# A nanobody against a CopG family regulator

## The starting design

The target is a CopG family transcriptional regulator from Chloroflexota, possibly a single domain of it.

Target sequence: MRYARCIHNEGNEASLDVGSIYKVLRTTETEKASGMLRVVDNEGEDYLYPDDWFEPVPEREIASMLSEPLTIYVSQLVKTEIRDRANARGISMSAVVRTWIDERLDLPAQAGQAAS

Starting nanobody (VHH): DVQLVESGGGVVQPGGSLRLSCVASGYTISSLSLGWYRQAPGKEREKVAHIGRSGNTYYADSAKGRFTISRDESKNTVYLQMNSLRPEDTAAYYCRAFDFDEWEDYWGQGTLVTVSS

Every structure and outcome here is computed, and none is measured. Numbering runs sequentially along each chain and follows no antibody scheme. Residues are the binder's unless assigned to the target.

CDR2 sits against an acidic helical turn. Arg53 forms a salt bridge with target Asp51, Ser54 and Asn56 hydrogen-bond to target Asp52, and Tyr58 leans on target His8 and Asp52.

In CDR3, Phe98, Phe100 and Trp103 gather around target Pro56, with Trp103 extending to the target's N-terminal strand. Asp101 pairs with target Lys32, and Glu104 and Asp105 with target Arg60. Framework Tyr37 hydrogen-bonds to target Glu55.

## CDR3 and CDR2 on either side of target Glu55

Bottom line on Phe98 to Gly with Phe100 to Arg: improved predicted binding. Gly98 gives up the ring's contact with target Glu55 and only grazes Pro56. Arg100 keeps target Asp51 but loses Leu37 and Pro56. Meanwhile Tyr37 gains a hydrogen bond to target Arg5 and rests against Glu55, and Lys47 reaches target Ile7. Removing bulk may let the framework settle closer, though neither edit is tested alone. This becomes the working design.

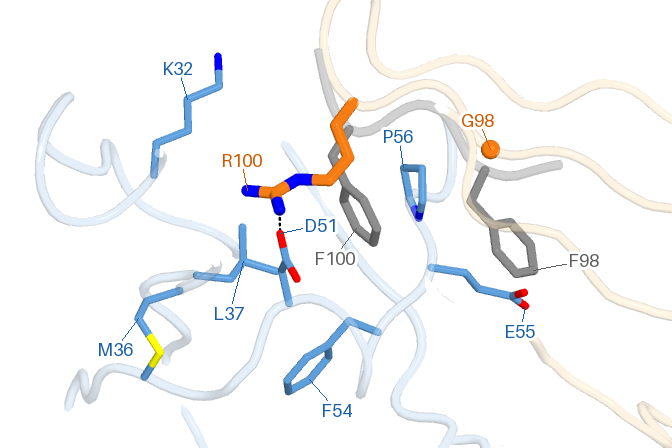
Phe98 to Gly and Phe100 to Arg near target Asp51, Glu55 and Pro56, with old side chains gray, new ones orange and target residues blue. Here and below, any dashes link polar atoms that lie close in one sampled model; the description keeps to bonds found in a majority of the models.

If Tyr58 to Asn, Asp99 to Ser and Asp105 to Asn were made, binding would probably be severely compromised. Tyr58 covers target Ile7, His8, Asp52 and Trp53, whereas Asn58 merely brushes His8. Asn105 trades the salt bridge with target Arg60 for a bond to the Pro56 backbone, and position 99 stays marginal. The new framework contacts also vanish. The edits are dropped.

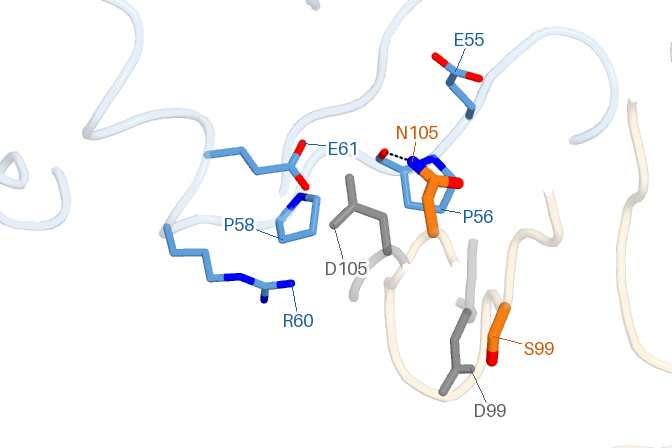
Asp105 to Asn and Asp99 to Ser near target Pro56, Arg60 and Glu61.

With Gly52 to Asn, Asn56 to Val and Asp101 to His, predicted binding weakens sharply. No reliable pose emerges, so only the old contacts offer clues. Valine cannot supply Asn56's hydrogen bond to target Asp52, and histidine lacks the negative charge that pairs with target Lys32. The working design stands.

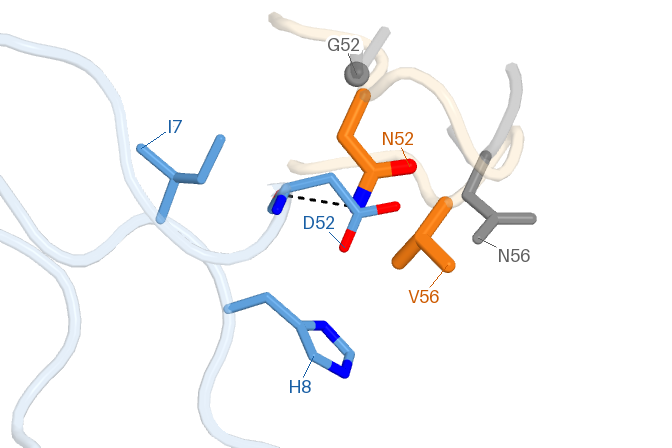
Gly52 to Asn and Asn56 to Val near target Ile7, His8 and Asp52.

On this prediction, Arg53 to Tyr, Trp103 to Leu and Glu104 to Met would make binding much weaker. The binder's placement becomes uncertain. The edits remove salt bridges to target Asp51 and Arg60, along with an indole that spans target Arg2, Tyr3, Val24 and Pro56. Any of these losses could matter, and none of the edits is kept.

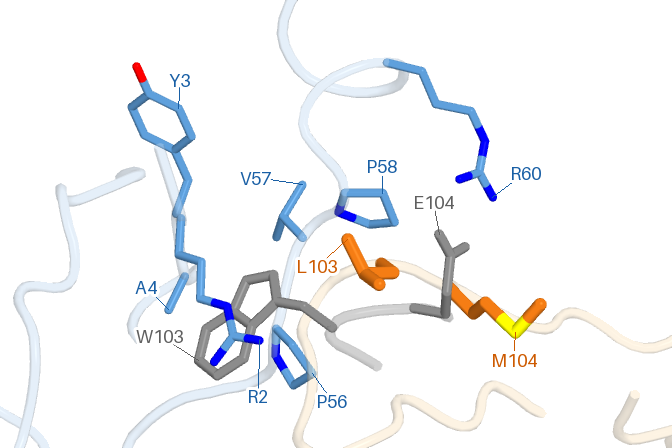
Trp103 to Leu and Glu104 to Met, overlaid on the earlier pose, near target Arg2, Tyr3, Pro56 and Arg60.

Under Arg96 to Tyr, predicted affinity goes down steeply, and the edit is rejected. The variant has no dependable pose. In the working design, Arg96 forms a salt bridge with target Glu55 and hydrogen-bonds to the Pro56 backbone. These interactions appear to outweigh its closeness to the like-charged target Arg5, and a neutral ring seems a poor substitute.

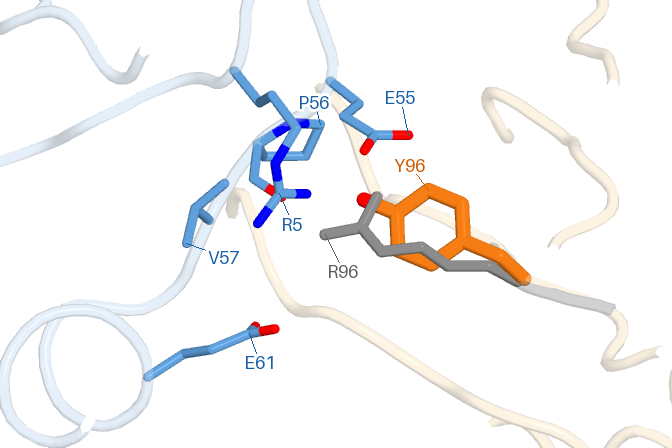
Arg96 to Tyr, overlaid on the earlier pose, near target Arg5, Glu55 and Pro56.

## CDR3 from target Arg2 to Glu61

Asp101 to Thr with Asp105 to Val is expected to weaken the complex greatly. Thr101 keeps the backbone hydrogen bond to target Arg2, and Val105 still touches target Pro58, but the salt bridges to target Lys32 and Arg60 go with no polar contact in exchange. Asn56 and Tyr58 also lose hold of target Asp52. The pair is set aside.

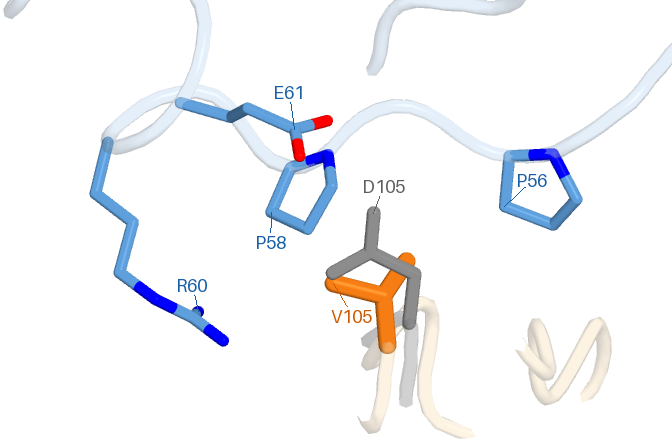
Asp105 to Val near target Pro58, Arg60 and Glu61.

Bottom line on Arg100 to His: improved predicted binding. Histidine stays against target Asp51 and restores the contact with Pro56 that phenylalanine had. A compact ring plausibly fits between the two better than a long, flexible chain. His100 joins the working design.

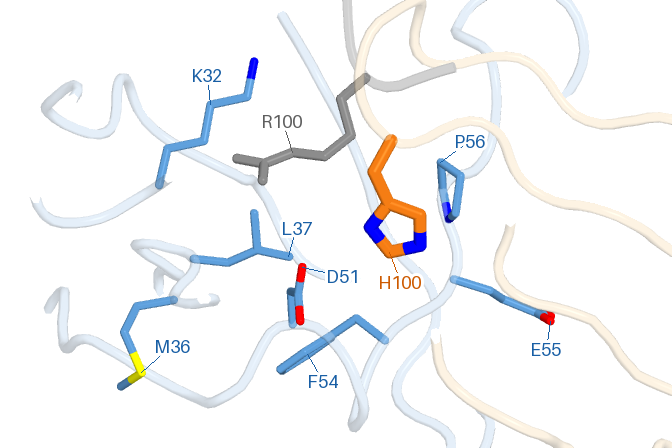
Arg100 to His near target Leu37, Asp51 and Pro56.

If Gly52 to Ala, Asp101 to Glu and Asp105 to Ser were made, binding would probably be improved. The Ala52 methyl rests on target Asp52, and Glu101 keeps the backbone bond to target Arg2. Ser105 gives up the salt bridge with target Arg60 but bonds to it through backbone, and replaces a like-charge approach to target Glu61 with a hydrogen bond.

Arg96 now pairs with target Glu61 too, and His100 shifts from nonpolar contact to a hydrogen bond with target Asp51, while Arg53 and Ser54 lose backbone bonds to target Asp52. Relief of repulsion may contribute, but the credit cannot be divided. All three edits are carried forward.

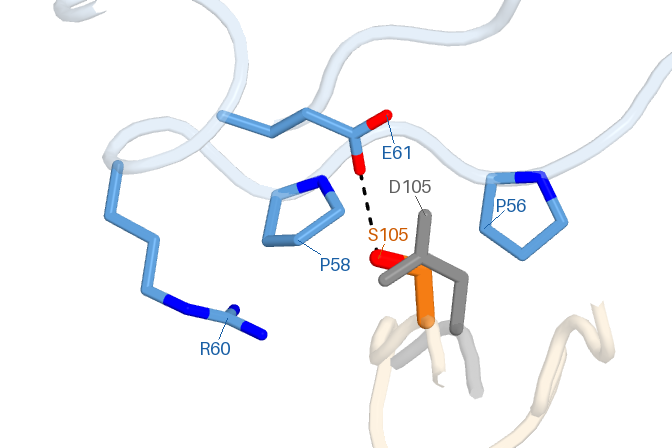
Asp105 to Ser near target Pro58, Arg60 and Glu61.

## The CDR2 face and the charged positions of CDR3

With Ser54 to Gly, Tyr58 to Gly and Arg96 to Lys, predicted binding weakens greatly. Gly54 loses the hydrogen bond to target Asp52, and Gly58 makes no lasting contact. Lys96 keeps the salt bridge to target Glu55 but not the links to Glu61 and Pro56, perhaps because an amine cannot span as many partners as a guanidinium. The edits are discarded.

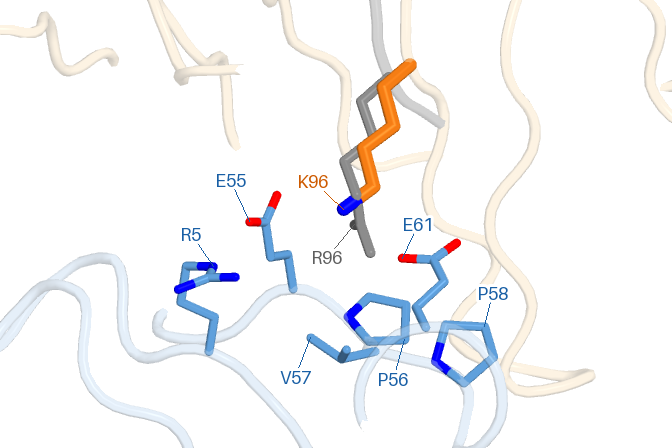
Arg96 to Lys near target Glu55, Pro56 and Glu61.

On this prediction, Glu104 to Gln would make binding about the same. The salt bridge with target Arg60 becomes a hydrogen bond, suggesting that a polar group of the same reach is enough. The working design keeps Glu104.

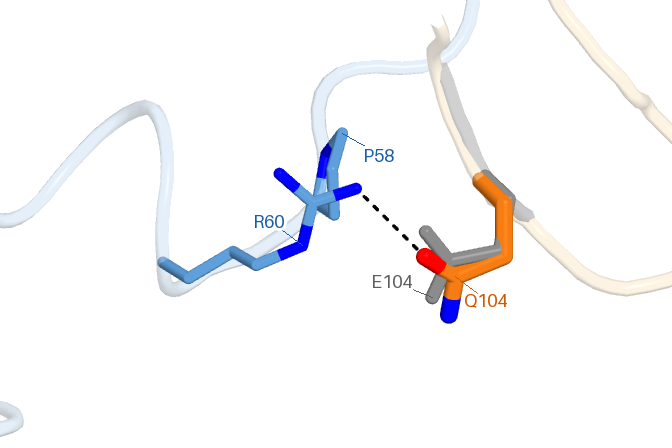
Glu104 to Gln near target Pro58 and Arg60.

Under Arg53 to Asn and Tyr58 to Asp, predicted affinity goes down. Asn53 loses the salt bridge to target Asp51 and finds no steady partner. Asp58 hydrogen-bonds to target His8, which seems a poor exchange for the ring's broad coverage. Lys47 also loses a salt bridge to target Glu55. Neither edit is retained.

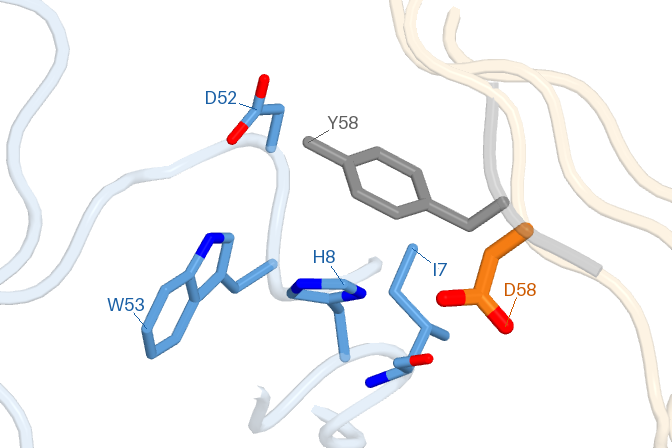
Tyr58 to Asp near target Ile7, His8, Asp52 and Trp53.

Gly98 to Lys with Glu104 to Asp is expected to weaken the complex severely. The pose is too uncertain to read. Lysine returns bulk beside target Pro56, and aspartate shortens the reach toward target Arg60, but the contacts cannot say which matters. The working design is unchanged.

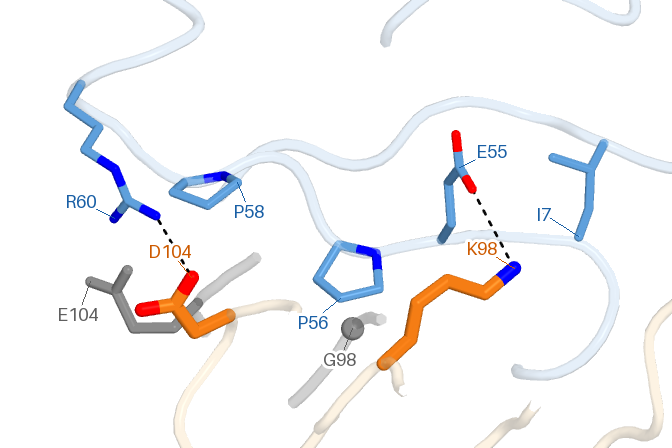
Glu104 to Asp and Gly98 to Lys near target Glu55, Pro56 and Arg60.

Bottom line on Tyr58 to Asn: poorer predicted binding. Asn58 bonds to the backbone of target Ile7 but leaves the surface over Ile7, His8, Asp52 and Trp53 uncovered. Asn56 and His100 also lose their bonds to target Asp52 and Asp51. Since this edit is made alone, it suggests that the ring helps seat the wider interface. Tyr58 stays.

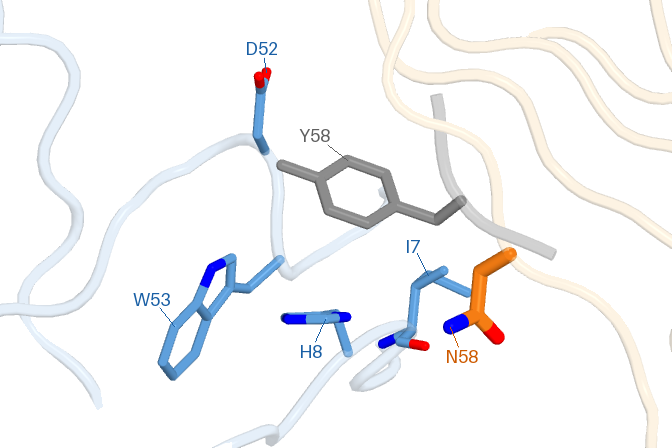
Tyr58 to Asn near target Ile7, His8, Asp52 and Trp53.

If Asn56 to Ser and Ser105 to Tyr were made, binding would probably be compromised. The shorter Ser56 only skims target Asp52. Tyr105 lies across target Pro58, Arg60 and Glu61 but lacks serine's hydrogen bonds. The added surface apparently fails to repay the lost polar contacts, and the pair is dropped.

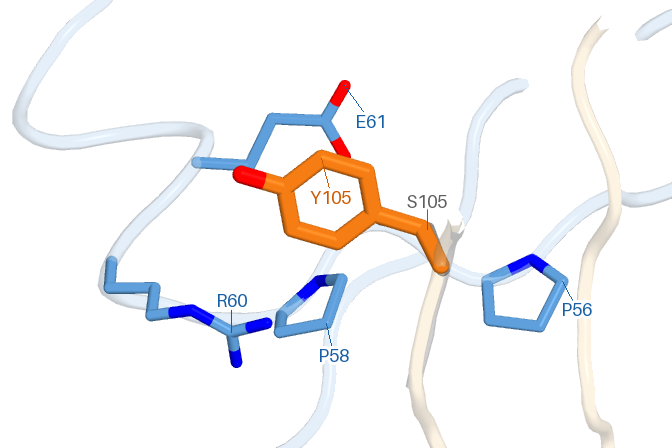
Ser105 to Tyr near target Pro58, Arg60 and Glu61.

## CDR1 and the neighboring loops

With Ser33 to Arg and Glu101 to Lys, predicted binding weakens sharply. No trustworthy pose results. Ser33 sits at the fringe of target Glu55 and Pro56, where arginine may not fit, and Lys101 would bring positive charge near target Arg2. Both explanations are tentative, and neither edit is adopted.

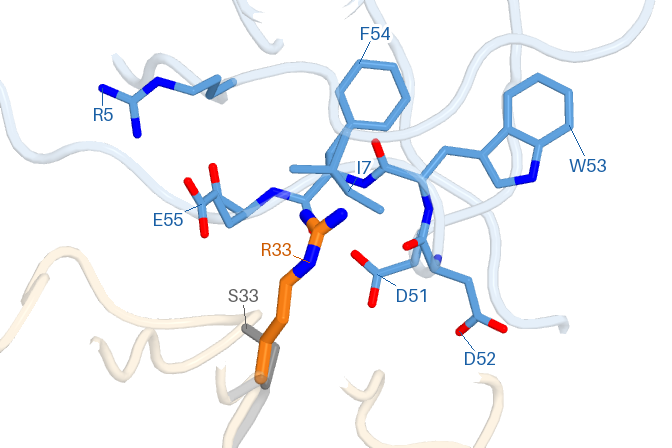
Ser33 to Arg, overlaid on the earlier pose, near target Asp52, Phe54 and Glu55.

On this prediction, Ser33 to Val, Arg96 to Ser and Asp99 to Glu would make binding far weaker. The binder has no well-defined placement. Positions 33 and 99 make only glancing contact in the working design, so the likeliest cause is the loss of Arg96's links to target Glu55, Pro56 and Glu61. The edits are rejected.

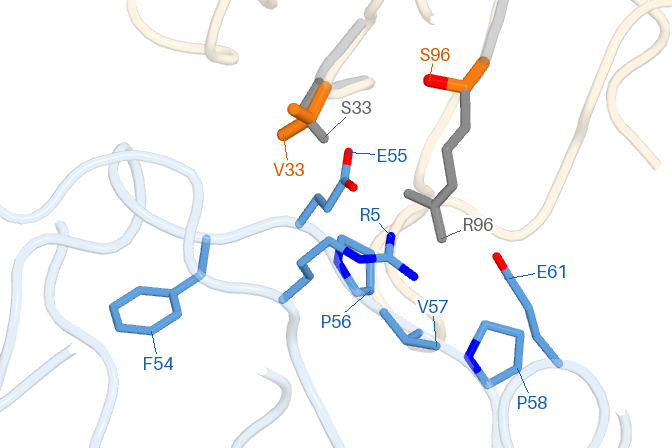
Arg96 to Ser and Ser33 to Val, overlaid on the earlier pose, near target Glu55, Pro56 and Glu61.

Under Ala52 to Lys and Trp103 to Leu, predicted affinity falls steeply. The pose is again unresolved. Lysine may be too large for the spot against target Asp52, despite its complementary charge. Leucine can neither match the indole's coverage nor make a side-chain hydrogen bond to the target Tyr3 backbone. The working design stands.

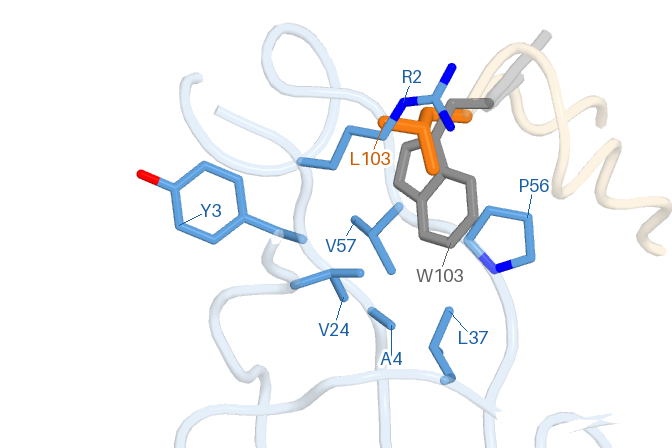
Trp103 to Leu, overlaid on the earlier pose, near target Arg2, Tyr3, Val24, Leu37 and Pro56.

Ser54 to Asp, Asn56 to His and Tyr58 to Gly are expected to weaken the complex greatly. Asp54 puts a like charge beside target Asp52 in place of a hydrogen bond, His56 turns from Asp52 to target His8, and Gly58 loses the ring's contacts. Arg53 gains a salt bridge to target Asp52, apparently too little to compensate. These edits are left out.

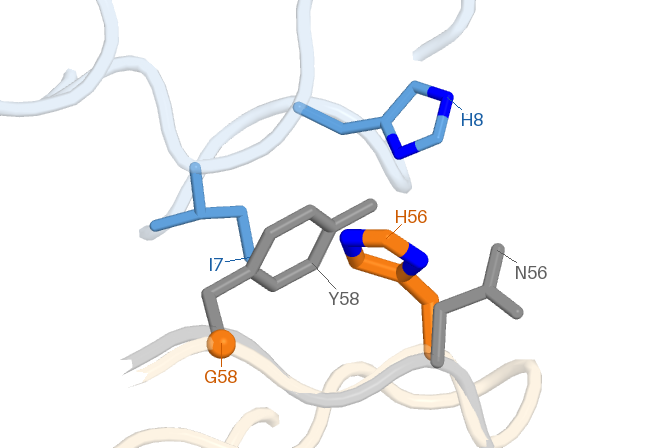
Tyr58 to Gly and Asn56 to His near target Ile7 and His8, with the old binder overlaid on the new pose.

## What the target wants from a binder

The best design carries Gly52 to Ala, Phe98 to Gly, Phe100 to His, Asp101 to Glu and Asp105 to Ser. It is predicted to bind far better than the start, with a confidently modelled interface.

Final sequence: DVQLVESGGGVVQPGGSLRLSCVASGYTISSLSLGWYRQAPGKEREKVAHIARSGNTYYADSAKGRFTISRDESKNTVYLQMNSLRPEDTAAYYCRAGDHEEWESYWGQGTLVTVSS

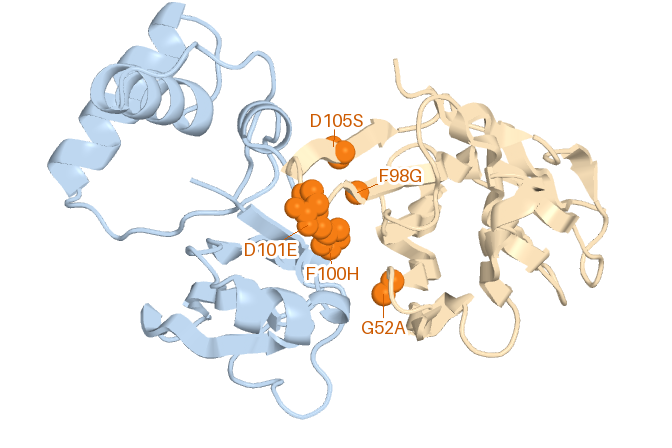
The whole final complex, with the target pale blue, the binder pale orange and side chains that differ from the start as orange spheres.

The predictions favor arginine at 96, linking target Glu55, Pro56 and Glu61, and tyrosine at 58, covering target Ile7, His8, Asp52 and Trp53. Histidine suits position 100, between target Asp51 and Pro56. Each is supported by a single edit. Tryptophan at 103 also appears important over target Tyr3, Val24, Leu37 and Pro56, though it is only ever replaced alongside other edits.

The target's Asp51 and Asp52 appear to want Arg53 and the neutral hydrogen-bond donors Ser54 and Asn56. Near target Arg60 and Glu61, glutamate or glutamine serves at 104, and the best design has a small hydroxyl at 105. Glycine at 98 may leave room for Tyr37 and Lys47 to engage.

The predictions argue most directly against replacing Arg96 or shrinking Tyr58. On the weaker evidence of combined edits, they also disfavor bulk at 33, 52 and 98, positive charge at 101, and an acid at 54 facing target Asp52.